# Side-chain swaps in a minibinder against a bacterial DUF5615 domain-containing protein

The target was a DUF5615 domain-containing protein from bacteria.

Target sequence: MRLSADIGISQTTVIWLNEQRFDAIHVRDSKMHRASDTEIIRKAKKEKRIVLTCDLDFGDIVSASGEKCPSVIILRLENETPSNVNSRLKQVLKESSEDLKKGAIISVEETRHRVRPLPL

Starting binder sequence: SARAVLQQLIDIRAAFNERFKDSTSPLIQKYRATIALLVELQTEQYERAEAAGITPEIGARLEHLHKHARSYMLKLFAKAEKQYAADLLRNN

This is the structural model for those sequences.
């Protein structure tokens, strides 16, 4: 699976994702650190990447688009340390990989994640 | 009809662009880009379905998707109006 992490996601998490053999990029690494939400969505769709973000706006925009892609993972965590983020991501990517491949918006909380299939 | 609702999305984009044409607000520019993207994507979905043949079931689904986009776009329009009014007061 391939991911695009927006500016709110730590570089440590992106490094960890790549160590887990996912193909992850950060918007800073793609020279998009000032990119708008629509630019990030367009690029992720074109490159077939899952958007990894803390910003609820990405879910709203993709939901309103009527599209099946990109899938979006929205982190809604109180503990934002990379250790906790990476632990929750490991579980989500393991448990919901098929949903993410088919198109979904996933909201990740401390003890659970919710899957909303696209298109909404 | 699905086509009629899609036309409303196109009309909302045009109205937004005209209403806020003089704005330099970063927030309003963000909403303009989002509305443009949504119209583009909803139009593409309609065109793909049209090329494949729109059954009553497909037409109802398209209409639902277009109406969802319309609701969100109208929310953005309302937020842009609030920002625009605030900007005018600040500049006066």
């Amino acid at each position: 699976m391939r991911l695009s992490a927006d500016i709110g996601i730590s570089q440590t998490t992106v490094i960890w994702l790549n160590e887990q053999r996912f193909d992850a990029i950060h918007v800073r690494d793609s020279k998009m650190h000032r990119a708008s939400d629509t630019e990030i969505i367009r690029k992720a769709k074109k490159e077939k990447r899952i958007v990894l973000t803390c910003d609820l706006d990405f879910g709203d925009i993709v939901s309103a688009s009527g599209e099946k892609c990109p899938s979006v993972i929205i982190l809604r965590l109180e503990n934002e340390t990379p250790s906790n983020v990476n632990s929750r991501l490991k579980q989500v990517l393991k448990e919901s990989s098929e949903d993410l491949k088919k198109g979904a918006i996933i909201s990740v909380e401390e003890t659970r994640h919710r899957v909303r299939p696209l298109p909404l | 009809s699905a086509r009629a609702v899609l036309q409303q999305l196109i009309d909302i984009r045009a109205a937004f662009n005209e209403r806020f044409k003089d704005s330099t607000s970063p927030l309003i520019q963000k909403y303009r880009a989002t509305i443009a993207l949504l119209v583009e994507l909803q139009t593409e979905q309609y065109e793909r379905a049209e090329a494949a043949g729109i059954t009553p079931e497909i037409g109802a689904r398209l209409e639902h998707l277009h109406k969802h986009a319309r609701s969100y776009m109208l929310k953005l329009f309302a937020k842009a109006e609030k920002q625009y009014a605030a900007d005018l007061l600040r500049n006066n």

All structures and binding effects reported here were computed, and none was measured.

## The target-facing sides of binder helices 2 and 3

The first candidate carried Leu37→Glu in helix 2 and, in short, was predicted to bind far worse than the starting design, which served as the initial reference. Binder Leu37 had rested against target Thr38 and Arg42, whereas the glutamate variant could not be placed reliably on the target. Despite the nearby arginine, this site probably needed nonpolar packing more than a negative charge.

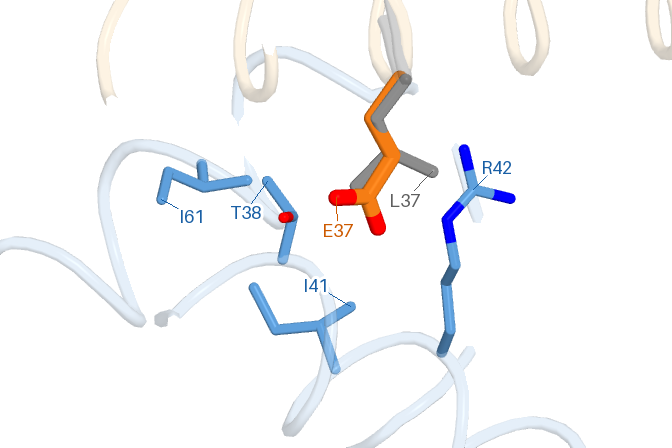
Leu37→Glu laid onto the earlier design's pose, with the old side chain in gray, the new one in orange and target Thr38, Ile41, Arg42 and Ile61 in blue. Only one of the repeated predictions is pictured each time, with dashes for its possible hydrogen bonds; the discussion ignores those that don't recur across predictions.

With Glu40→Gln in helix 2, predicted affinity decreased relative to the reference. Binder Glu40 had formed a salt bridge with target Arg42, which the neutral glutamine only grazed, and binder Leu41 also lost its packing against target Ser65 and Glu67. Since glutamate and glutamine are similar in size, the missing charge was the likely cause.

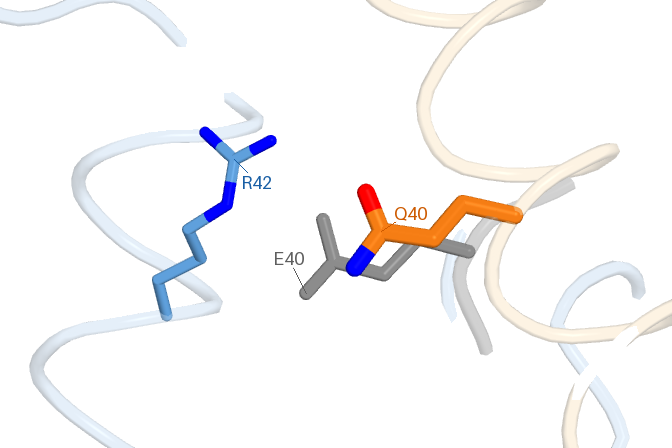
Glu40→Gln on the binder, shown with target Arg42.

Following Gln45→Tyr in helix 2, modelled binding was greatly reduced. Binder Gln45 had hydrogen-bonded to the backbone of target Ser65 and Gly66, lain against Gly66 and Glu67, and hydrogen-bonded to Glu67. Tyrosine kept only the bond to Glu67, suggesting that its rigid ring fitted poorly where the target helix gives way to a loop. Binder Arg48 also lost its salt bridge to target Glu67, although binder Lys30 gained one to target Asp55.

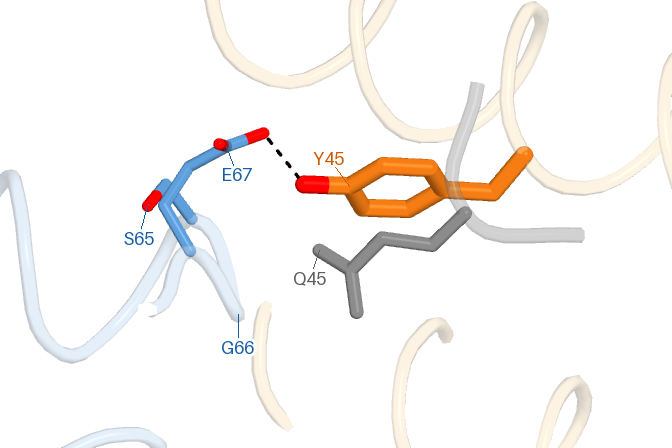
Gln45→Tyr on the binder, shown with target Ser65, Gly66 and Glu67.

The computed effect of Tyr72→Ile in helix 3 was a large drop in target engagement. Binder Tyr72 had covered target Asp60, Ile61 and Ala64, but isoleucine reached only Asp60, and the binder shifted. In the new pose, binder Lys30 and Lys75 formed salt bridges with target Asp55 and Asp60, respectively, and binder His68 met target Leu120. However, binder Leu37 left target Arg42, and binder Leu38 left target Ala64 and Ser65. The broad aromatic ring thus appeared to help seat both helices.

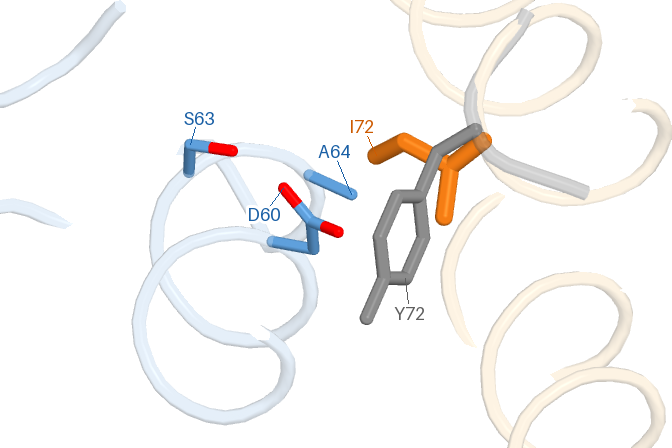
Tyr72→Ile with the old binder laid onto the new pose, shown with target Asp60, Ser63 and Ala64.

A binder acquiring Thr34→Trp in helix 2 was expected to form a much less stable complex. Binder Thr34 had packed against target Ile61, and tryptophan extended this contact to target Asp37, Thr38, Ile41 and Phe58. Binder Lys30 gained a salt bridge to target Asp55, while binder Leu41 lost its packing on target Glu67. The mostly enlarged interface did not explain the result, though the bulky ring may have been hard to accommodate.

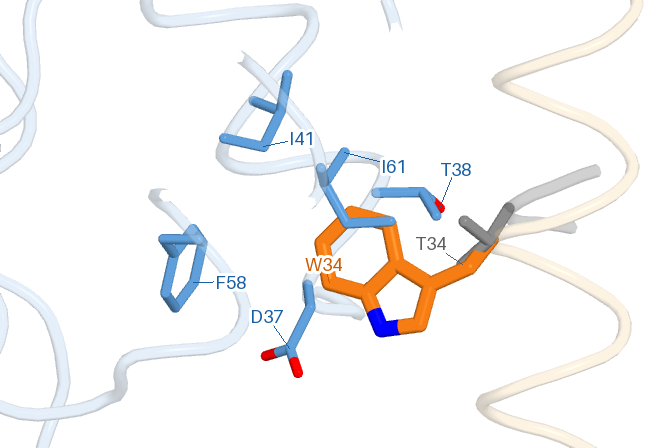
Thr34→Trp on the binder, shown with target Asp37, Thr38, Ile41, Phe58 and Ile61.

## Helix 2 beside target Ser65 to Glu67

For Gln45→Asn, the prediction was, in brief, far worse binding. Asparagine retained the hydrogen bond to the backbone of target Ser65 but none of the glutamine's contacts with target Gly66 and Glu67. It carries the same amide on a chain one methylene shorter, so reach seemed to matter here as well as polarity.

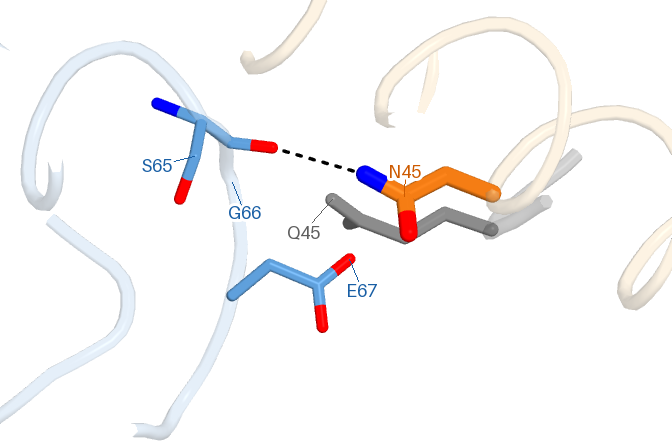
Gln45→Asn on the binder, shown with target Ser65, Gly66 and Glu67.

The candidate bearing Leu41→Asn had lower computed affinity than the reference. Asparagine still lay against target Ser65 and Glu67, as leucine had. However, target Glu67 lost its hydrogen bond with binder Gln45 and its salt bridge with binder Arg48, and it now sat near the like-charged binder Glu44. Leucine may have helped to keep this loop residue among favorable partners.

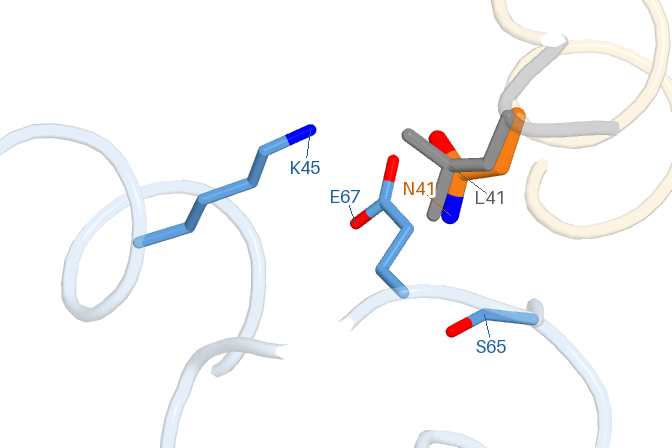
Leu41→Asn on the binder, shown with target Lys45, Ser65 and Glu67.

After Arg48→Asn, predicted binding to the target was reduced. Binder Arg48 had formed a salt bridge with target Glu67, whereas the short, neutral asparagine made no persistent contact with the target. The loss of a long, positive side chain near that acidic residue plausibly accounted for the decline.

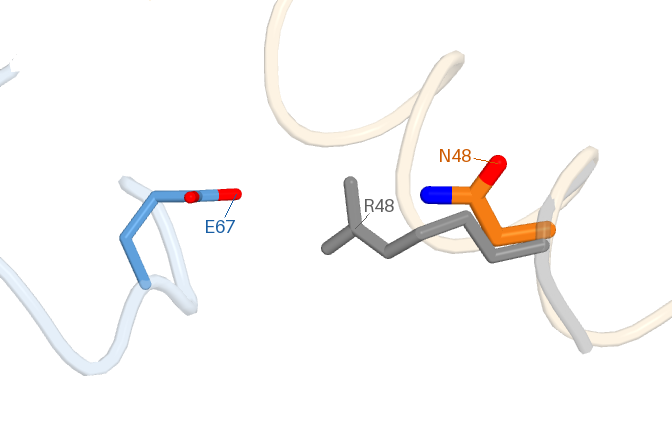
Arg48→Asn on the binder, shown with target Glu67.

## Helix 3 and the surface around target Ala64

The modelled effect of Ala69→Leu in helix 3 was sharply reduced engagement relative to the reference. Binder Ala69 had only brushed target Ala64, and with leucine no dependable bound arrangement emerged. There was probably too little room for the larger side chain.

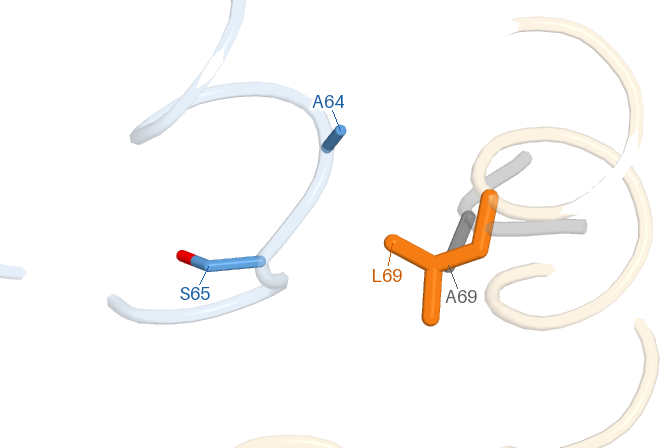
Ala69→Leu on the binder, shown with target Ala64 and Ser65.

With Gly59→Asp in helix 3, the complex was expected to be more stable, and this candidate became the reference. Neither glycine nor aspartate made a lasting contact with the target, so the contacts offered no explanation. Replacing a flexible glycine may have steadied the binder's helix.

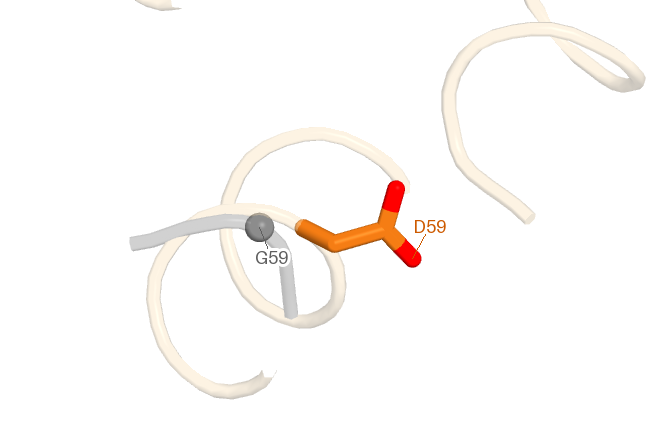
Gly59→Asp on the binder, with no target residue close enough to be drawn.

Ala69→Gly, made with Asp59 in place, amounted to about no change in predicted binding and was not retained. Like alanine, glycine only skimmed target Ala64. Binder Gln42 traded its hydrogen bond to the backbone of target Ser65 for packing against that residue, and binder Gln45 lost its bond to the backbone of target Gly66. Together with the leucine result, this suggested that binder position 69 mainly had to stay small.

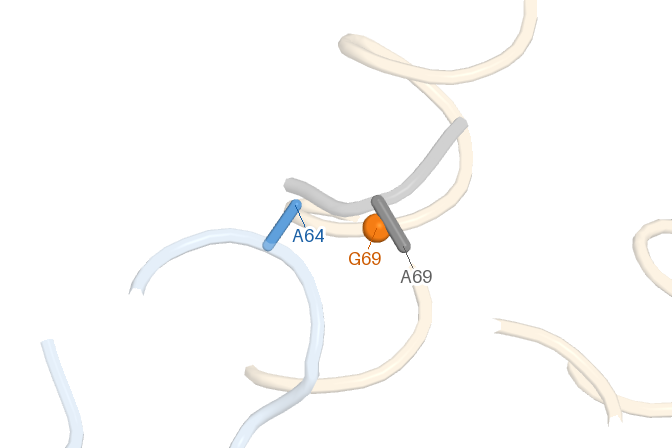
Ala69→Gly on the binder, shown with target Ala64.

With Leu38→Asn in helix 2, computed affinity fell far below that of the reference. Binder Leu38 had sat against target Ala64 and Ser65, and the variant had no trustworthy placement on the target. Burying an amide is costly unless it finds hydrogen-bond partners, which may be why asparagine could not stand in for leucine.

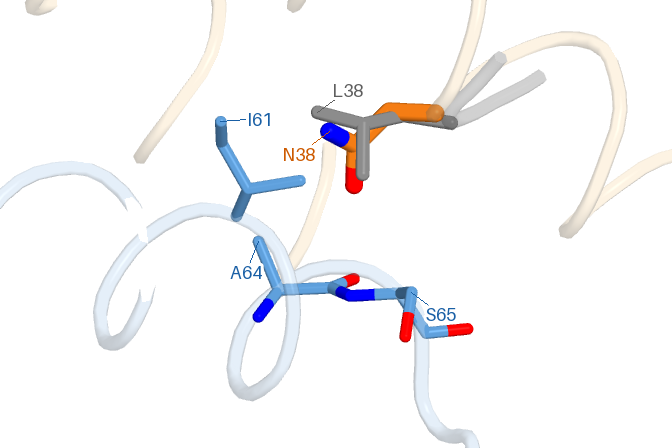
Leu38→Asn on the binder, shown with target Ile61, Ala64 and Ser65.

Following Leu65→Gln in helix 3, modelled binding was enhanced, and the swap joined Asp59 in the reference. Binder Leu65 had made only glancing contact with target Gly66 and Leu120, whereas glutamine settled against Gly66. A flexible polar side chain may have suited the exposed backbone of this loop. The gain came even though binder Gln45 lost its bond to the backbone of target Gly66 and binder Arg48 lost its salt bridge to target Glu67, so neither interaction appeared indispensable.

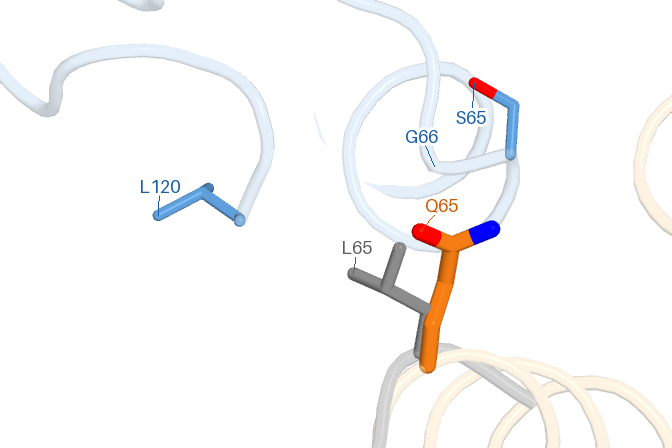
Leu65→Gln on the binder, shown with target Ser65, Gly66 and Leu120.

## The middle of binder helix 2

The predicted effect of Leu41→Glu was a large loss of engagement. In the reference, binder Leu41 lay against target Glu67, and glutamate instead formed a salt bridge with target Lys45. Meanwhile, binder Gln42 lost its hydrogen bond to the backbone of target Ala64, and binder His68 lost its hydrogen bond and packing with target Ser63. The new charge pair apparently could not offset these losses, and as with asparagine, a polar residue here seemed to unsettle other contacts.

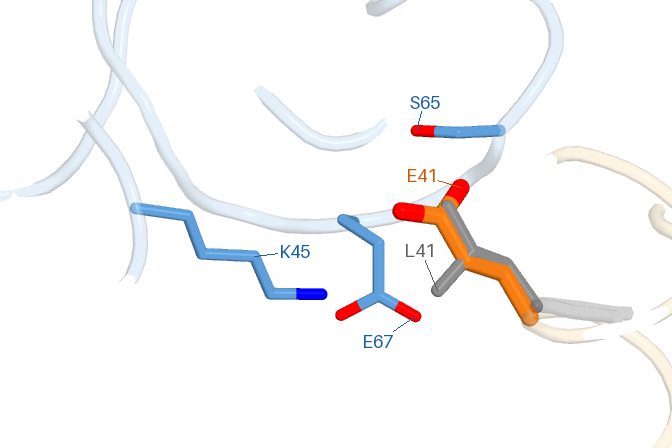
Leu41→Glu on the binder, shown with target Lys45, Ser65 and Glu67.

A binder given Gln42→Tyr was expected to form a far less stable complex. Binder Gln42 had hydrogen-bonded to the backbone of target Ala64 and Ser65, at the end of a target helix. The tyrosine variant yielded no reliable binding mode, perhaps because its long phenolic side chain could not fit so close to that backbone.

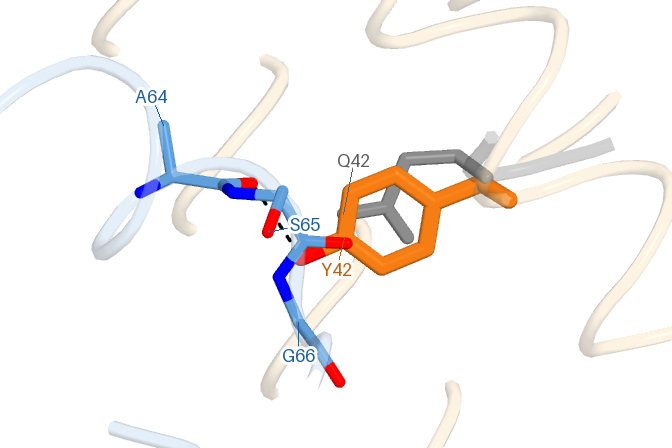
Gln42→Tyr on the binder, shown with target Ala64, Ser65 and Gly66.

For Gln42→His, the prediction was, in short, better binding, and the swap was carried into the reference with Asp59 and Gln65. Histidine preserved the glutamine's hydrogen bonds to the backbone of target Ala64 and Ser65 and added packing against Ser65. Its compact ring probably placed a hydrogen-bond donor at a similar reach while offering a flat surface for contact.

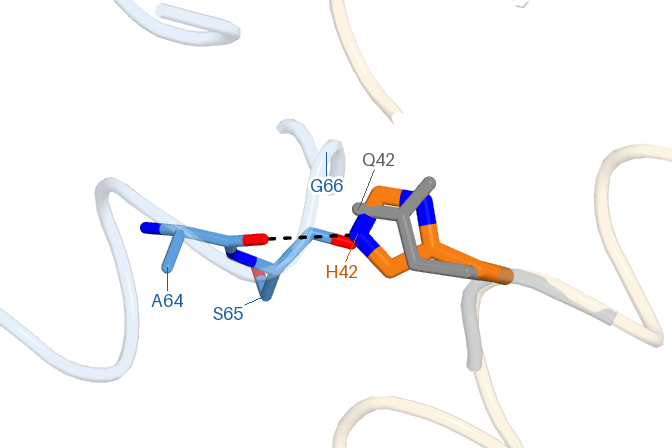
Gln42→His on the binder, shown with target Ala64, Ser65 and Gly66.

The candidate with Leu38→Tyr had much lower modelled affinity than the reference and was not kept. Whereas binder Leu38 had nestled against target Ala64 and Ser65, the position of the tyrosine variant on the target was uncertain. Alongside the asparagine result, this pointed to a site suited to a nonpolar side chain of moderate size.

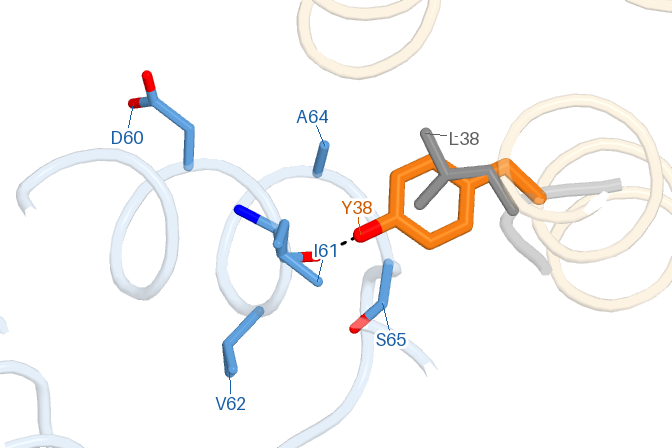
Leu38→Tyr on the binder, shown with target Asp60, Ile61, Val62, Ala64 and Ser65.

## The interface as a whole

The best design overall combined Gln42→His, Gly59→Asp and Leu65→Gln. It was predicted to bind far better than the starting design, and its interface was modelled with confidence.

Final binder sequence: SARAVLQQLIDIRAAFNERFKDSTSPLIQKYRATIALLVELHTEQYERAEAAGITPEIDARLEHQHKHARSYMLKLFAKAEKQYAADLLRNN

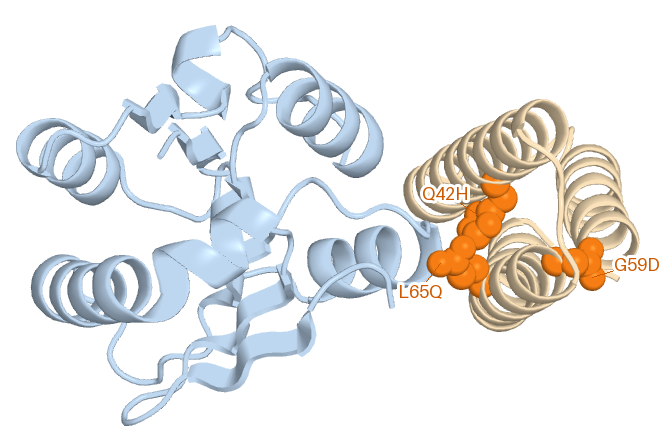
The whole final complex, with the target in pale blue, the binder in pale orange and the side chains that differ from the start as orange spheres.

The predictions favored a binder that packed helices 2 and 3 against the target stretch from Asp60 to Glu67 and against target Thr38 and Arg42. On the binder, this meant medium-sized nonpolar leucines at positions 37, 38 and 41, a broad aromatic ring at 72, a modest side chain such as threonine at 34, and alanine or glycine at 69.

Where the target helix ends, the predictions favored hydrogen-bond donors of suitable reach, namely binder His42 and Gln45, with binder Gln65 beside target Gly66. They also favored an acid at binder position 40 facing target Arg42, aspartate over glycine at the noncontacting position 59, and arginine over asparagine at 48, although the final design lacked that arginine's salt bridge. Binder Lys30 paired with target Asp37 and Asp57, and binder His68 hydrogen-bonded to target Ser63, but neither position was varied.

The changes to avoid, by these predictions, were oversized side chains at binder positions 34, 38, 42, 45 and 69, polar replacements for Leu37, Leu38 or Leu41, and shorter side chains at 45 and 72. Added contacts and new salt bridges did not by themselves improve computed binding when the established fit was disturbed.